Biochemist: The target is a CheW-like domain-containing protein from Eubacteriales, possibly just one domain of it.

Its sequence is: MSKSENGDNSEVLLETDTDEMEILIFTIKDQIFGVNVQQVREILMPAPVDKVPHGHPSVEGVYMPRDILITVINLADYLGIYLNPEERTLFIVADVERLNAAFRVNSVLGIERISNESIEKSDASYGRQGIITGIVRVNGKLISLIDFAKVVEEISQ

The starting minibinder, 81 residues long, is: SDIEKLKKIIMQLINQMANFAFAHPEEATDKEKKDFLDFLLTPEFINELVKVLKSIAKKKGLNVTEKQIRRELIKALKDLQ

This is the structural model for those sequences.
């Protein structure tokens, strides 16, 4: 289990790159949100959800599209945004630890690559417990960045 | 077999319910874990969990009865105590 160390005489040049990330852009009503695509597993069409007894009020229930039981979270309800029952929705299945979760949202607009330097990180993360990590402007629109892992952590209290 | 698939679904449901009850399951005391399992074993919650499992089993085309679902659910909960 030993590895030969190989001396590398190449000069190491410190690169000054803009640190970038890809975000999935989605909507809830007229509000625009972004989430790091690393926290997104897939997007699914909505399906009937079986209500579970007891749990966080924003948990709608569970469903099993394939072999994994997924907990569905009403993200609009969690954020305090009123959503008419007749509005079209999608499930964003999260790639986060602890809970196999999906977030009900209205629509997905696409993926954007942004620079971390373009993020306006406010000292007041105005989401409770810091789930809103910042705001970025893309094509003239303000996008609130959200951390799905922190939402799941709060739901799991 | 359909019973083995049912057992896997039951364990997933129990694990998801535990994640609702405990922010840090590894820090829960033995008493807290027992109280949680005793709560799930109440007739009211068993009936609600059986309803969920019946709906999932039907959607998956599993050939299982409500009696089998109830038996396997209660067995899984008691084995965790």
């Amino acid at each position: 289990m030993s590895k030969s160390e190989n001396g590398d005489n190449s000069e190491v040049l410190l690169e000054t790159d803009t640190d970038e990330m890809e975000i999935l852009i989605f909507t809830i009503k007229d509000q625009i949100f972004g989430v790091n695509v690393q926290q997104v597993r897939e997007i699914l069409m909505p399906a009937p959800v079986d209500k579970v007894p007891h749990g966080h009020p924003s948990v709608e229930g569970v469903y099993m599209p394939r072999d994994i039981l997924i907990t569905v979270i009403n993200l609009a309800d969690y954020l305090g945004i009123y959503l008419n029952p007749e509005e079209r929705t999608l499930f964003i299945v999260a790639d986060v630890e602890r809970l196999n979760a999906a977030f009900r949202v209205n629509s997905v607009l696409g993926i954007e690559r942004i620079s971390n330097e373009s993020i306006e990180k406010s000292d007041a993360s105005y989401g409770r417990q810091g789930i809103i990590t910042g705001i970025v402007r893309v094509n003239g629109k303000l996008i609130s960045l959200i951390d799905f892992a922190k939402v799941v952590e709060e739901i799991s209290q | 077999s359909d019973i083995e698939k049912l057992k896997k679904i039951i364990m997933q449901l129990i694990n998801q319910m535990a994640n609702f009850a405990f922010a840090h399951p590894e820090e829960a005391t033995d008493k807290e874990k027992k109280d949680f399992l005793d709560f799930l074993l109440t007739p009211e919650f068993i009936n609600e969990l059986v309803k969920v499992l019946k709906s999932i089993a039907k959607k998956k085309g599993l050939n299982v009865t409500e009696k089998q679902i109830r038996r396997e659910l209660i067995k899984a909960l008691k084995d965790l105590q």

What is the site like?

Structural biologist: It is mostly loops. The target offers nonpolar side chains at P53, M64, L69 and L99, polar ones at D50 and T71, and accessible backbone groups. Binder helices 1 and 3 cover most of it. Every effect here comes from comparing scores of predicted interfaces, so structures and outcomes alike are computed, not measured.

Biochemist: Each round builds on the best design so far, the reference. What does F to M at position 45 do?

Structural biologist: Computed binding goes up, making this the reference. On helix 3, phenylalanine lies against target P53 and H54, while methionine keeps only P53. Its flexible chain may fit that loop more comfortably.

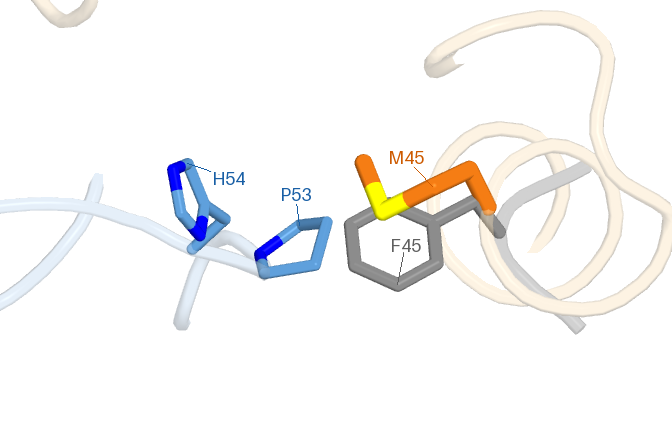
F to M at position 45 beside target P53 and H54, with the old side chain gray, the new one orange and target residues blue. Here and below, any dashes link polar atoms that lie close in one sampled model; the text counts only contacts that most of the models share.

Biochemist: And F to H at position 20, A to S at 21 and K to Q at 60?

Structural biologist: The combination is superior by the score and carries forward. On helix 1, histidine gives up phenylalanine's contacts with target V52 and V59, but meets L99 and hydrogen-bonds to T71. Position 21 stays peripheral, and glutamine preserves lysine's bonds to the target backbone at M64 and R66. No single mutation can take the credit.

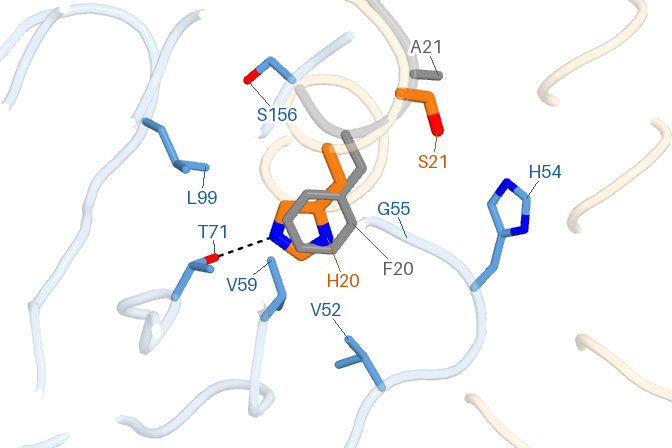
F to H at position 20 and A to S at 21, near target V52, V59, T71 and L99.

Biochemist: What about reverting S to A at position 21?

Structural biologist: Computed binding holds level, so serine stays. Either small residue only grazes the target, around H54.

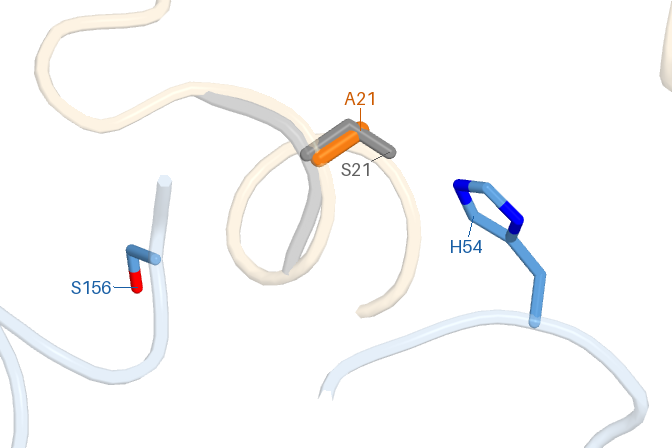
S to A at position 21, near target H54 and S156.

Biochemist: How about I to R at position 9 with A to H at 23?

Structural biologist: Computed binding goes down sharply. Arginine adds a salt bridge to target D67, and the loop histidine adds contacts with target R98, E153 and Q157. However, binder Q12 loses its bond to target L69, and binder I56 and Q60 lose interactions with target M64. The new contacts may come at the expense of more useful ones.

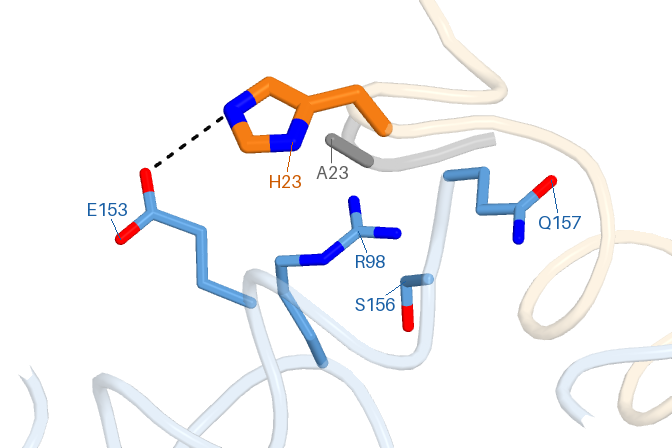
A to H at position 23, with target R98, E153, S156 and Q157.

Biochemist: And Q to F at position 16?

Structural biologist: That is inferior by the score. From helix 1, glutamine hydrogen-bonds to target T71 and the backbone of L69 and N100. Phenylalanine instead rests against T71 and nearby valines, and binder H20 also loses its T71 bond. Nonpolar contact apparently cannot replace this polar network.

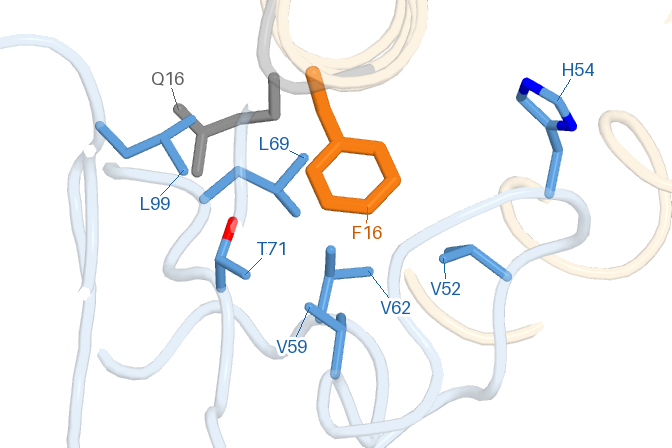
Q to F at position 16, among target V52, V59, V62 and T71.

Biochemist: What follows from E to Q at position 26?

Structural biologist: The score hardly moves, and the reference stands. Neutralizing this loop residue removes a salt bridge to target R98, though new bonds from the binder backbone to R98 may compensate.

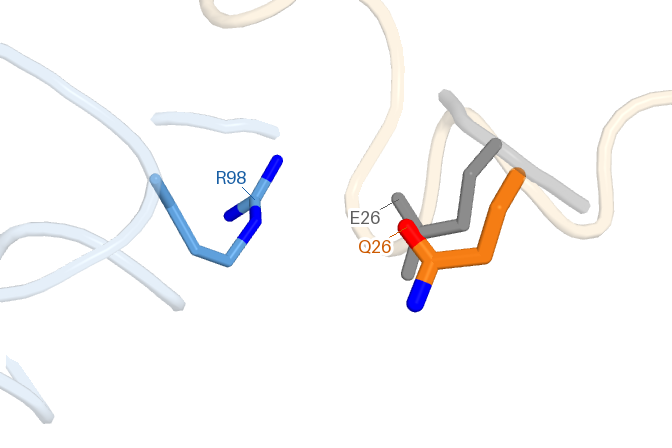
E to Q at position 26, beside target R98.

Biochemist: Take M to I at position 17 with Q to I at 60.

Structural biologist: That pair is far inferior by the score. Position 17 only brushes target P53 either way, while isoleucine 60 loses glutamine's hold on target M64 and R66. Binder H24 also loses a bond to target R98. Those losses may matter, but the two mutations' effects cannot be separated.

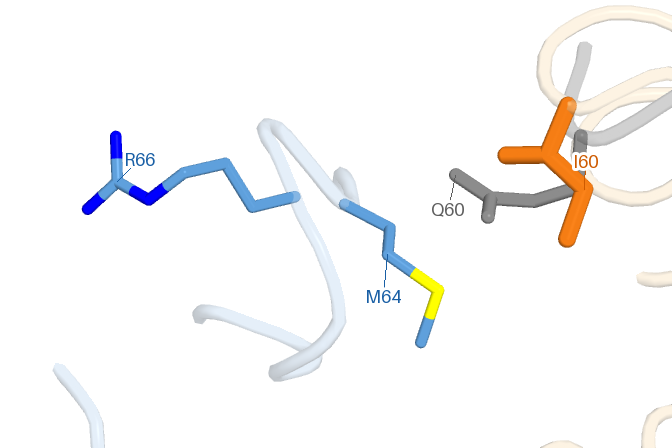
Q to I at position 60, with target M64 and R66.

Biochemist: What about K to D at position 8?

Structural biologist: Computed binding is essentially unchanged, so the mutation is not kept. Lysine has no stable target partner, and aspartate merely skims target D67.

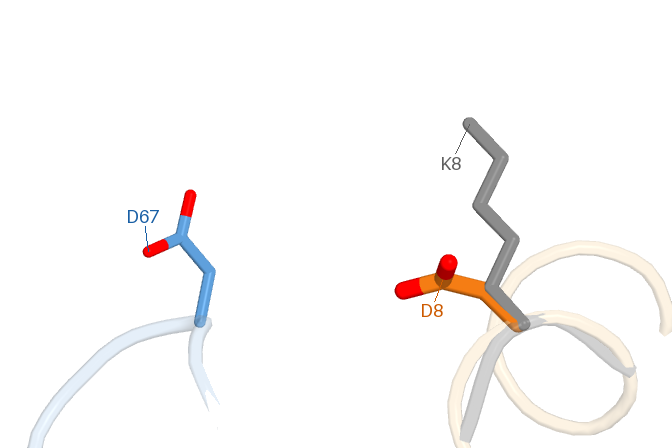
K to D at position 8, near target D67.

Biochemist: And K to D at position 8 together with H to M at 20?

Structural biologist: Computed binding goes up, and both enter the reference. Since aspartate alone is neutral, position 20 is the likely cause. Methionine drops the hydrogen bond to target T71 but lies against V59, T71 and L99, while binder Q16 and N19 gain packing. Removing histidine may let these neighbours settle better.

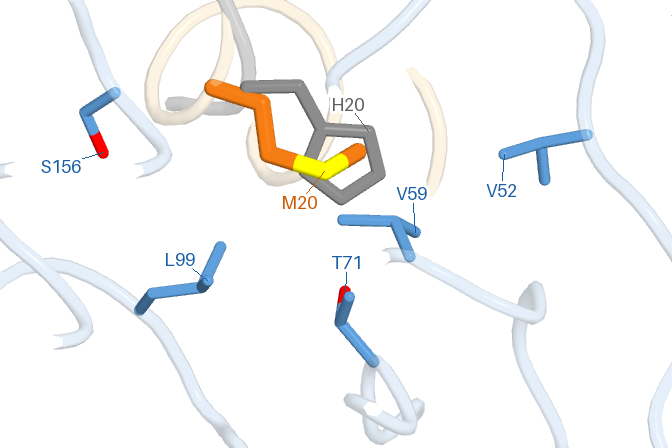
H to M at position 20, with target V59, T71 and L99.

Biochemist: Then M to L at position 20?

Structural biologist: It ties, and methionine stays. Leucine, similarly nonpolar, covers the same target residues, V59, T71 and L99.

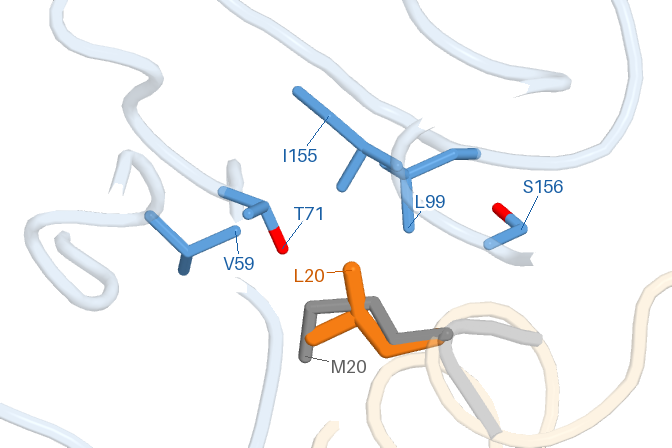
M to L at position 20, with target V59, T71 and L99.

Biochemist: How does a round of N to R at position 19, F to Y at 39 and E to L at 48 fare?

Structural biologist: Computed binding goes down. Arginine keeps asparagine's hydrogen bonds but loses its packing against target R98, tyrosine on helix 2 adds a bond to target H54, and leucine still meets target P53. Positive charge near R98 could be unfavorable, but the contacts identify no clear cause.

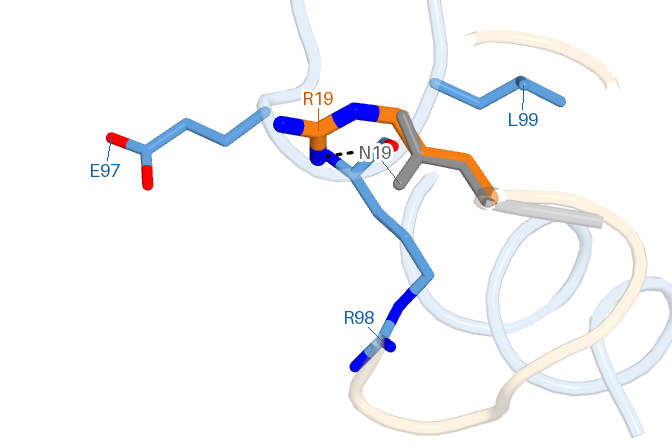
N to R at position 19, beside target E97, R98 and L99.

Biochemist: And K to H at position 5 with S to H at 21?

Structural biologist: There is no real difference by the score, so neither is kept. Position 5 stays off the interface, and position 21 trades a glancing contact with target S156 for one with H54.

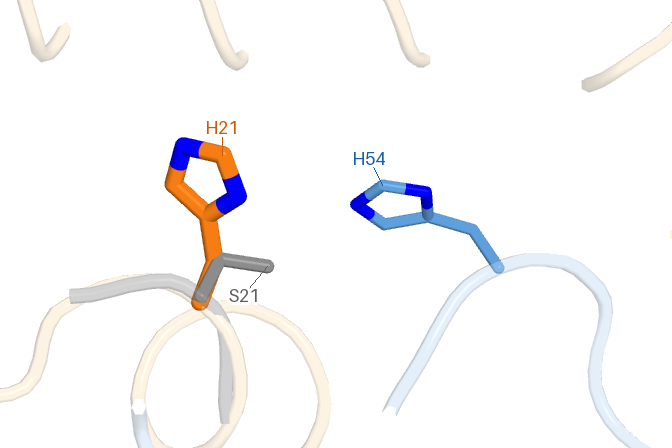
S to H at position 21, near target H54.

Biochemist: What of F to V at position 39, M to V at 45 and I to Y at 56?

Structural biologist: Computed binding goes down steeply. Valine 39 scarcely reaches target H54, and valine 45 shifts from target P53 to H54. Tyrosine extends beyond target M64 to D50, V62, Y63 and L69, but binder Q60 loses its hold on M64. The bulky ring may displace helix 3, though the shorter valines could also be responsible.

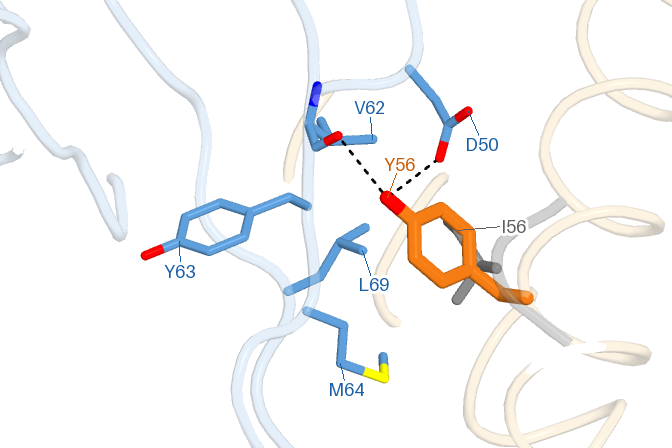
I to Y at position 56, among target D50, V62, Y63, M64 and L69.

Biochemist: Consider Q to R at position 16, F to R at 22 and H to Q at 24.

Structural biologist: This set is inferior by the score. Arginine 16 bonds to the backbone of target L69, but lacks glutamine's bonds to T71 and N100. The two loop positions have little target contact before or after. That suggests position 16 matters, without isolating it.

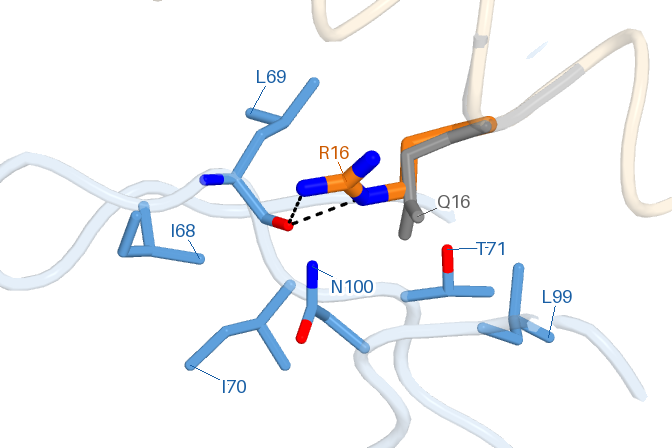
Q to R at position 16, with target L69, T71, L99 and N100.

Biochemist: And F to S at position 39 with Q to L at 60?

Structural biologist: Computed binding stays about even, leaving the reference in place. Serine lets go of target H54. Leucine loses the backbone bonds to target M64 and R66 but, unlike isoleucine earlier, still leans on M64, which may be enough.

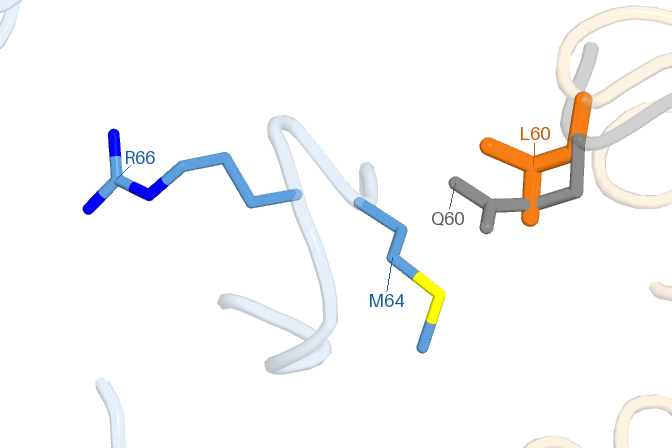
Q to L at position 60, with target M64 and R66.

Biochemist: What does K to N at position 59 do?

Structural biologist: The score is about the same, and lysine stays. The salt bridge from helix 3 to target D50 disappears, so it seems to contribute little.

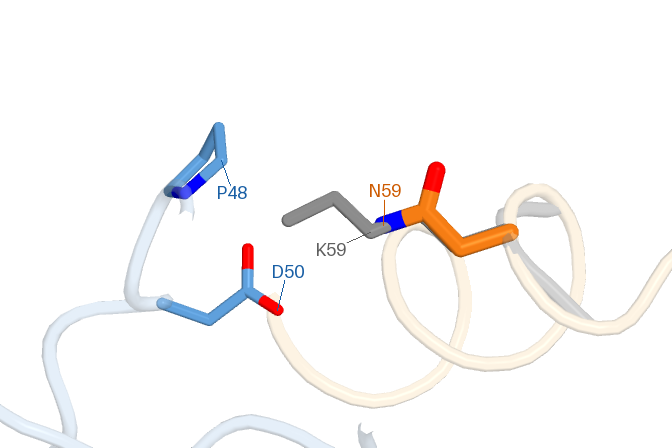
K to N at position 59, near target P48 and D50.

Biochemist: How about M to S at position 20?

Structural biologist: Computed binding barely shifts, and methionine remains. Serine gives up the packing against target V59, T71 and L99, leaving only faint contacts. Methionine's earlier gain may therefore owe more to removing histidine than to filling space.

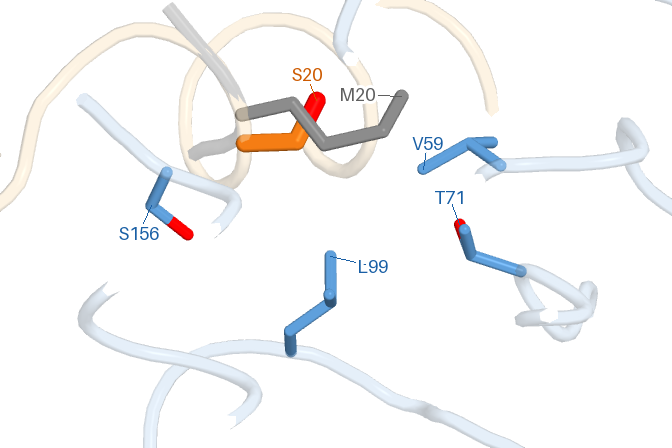
M to S at position 20, with target V59, T71, L99 and S156.

Biochemist: And K to H at position 5 with L to M at 13?

Structural biologist: They score level with the reference and are not kept. Position 5 still has no steady partner, and methionine takes over leucine's nonpolar contact with target L69.

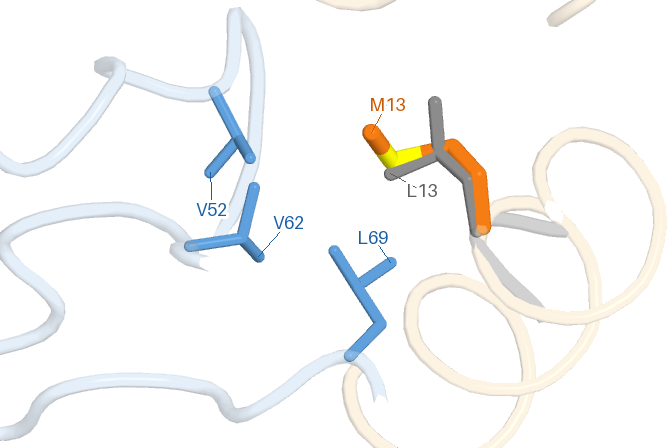
L to M at position 13, near target V52, V62 and L69.

Biochemist: Which design ranks highest overall?

Structural biologist: The one carrying D8, M20, S21, M45 and Q60. It is far superior to the start by the score, and its interface is predicted with confidence.

Its sequence is: SDIEKLKDIIMQLINQMANMSFAHPEEATDKEKKDFLDFLLTPEMINELVKVLKSIAKKQGLNVTEKQIRRELIKALKDLQ

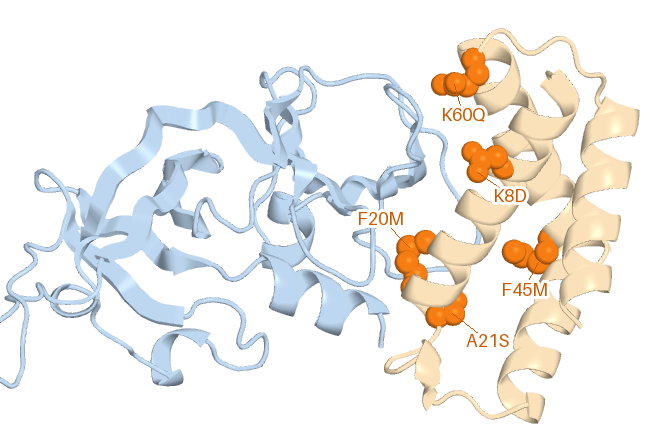
The final complex, with the target pale blue, the binder pale orange and side chains that differ from the start as orange spheres.

Biochemist: So what does this target want from a binder?

Structural biologist: The predictions favor nonpolar packing alongside well-placed hydrogen bonds. On helix 1, that means glutamine 16 bonding to target T71 and N100, with binder Q12 and N19 reaching the target backbone. Binder I9 and I56 cover target M64, helped by glutamine or possibly leucine at 60. Leucine or methionine at 13 suits target L69, and methionine at 45 outranks phenylalanine against target P53. Position 20 accepts methionine, leucine or serine, with histidine less favored.

The predictions argue against phenylalanine at 16. Less certainly, since these come in combinations, they disfavor arginine at 9, 16 or 19, histidine at 23, tyrosine at 56 and isoleucine at 60. The salt bridges from binder positions 26 and 59 each look dispensable, whereas every steep fall in computed binding coincides with lost contact at target M64.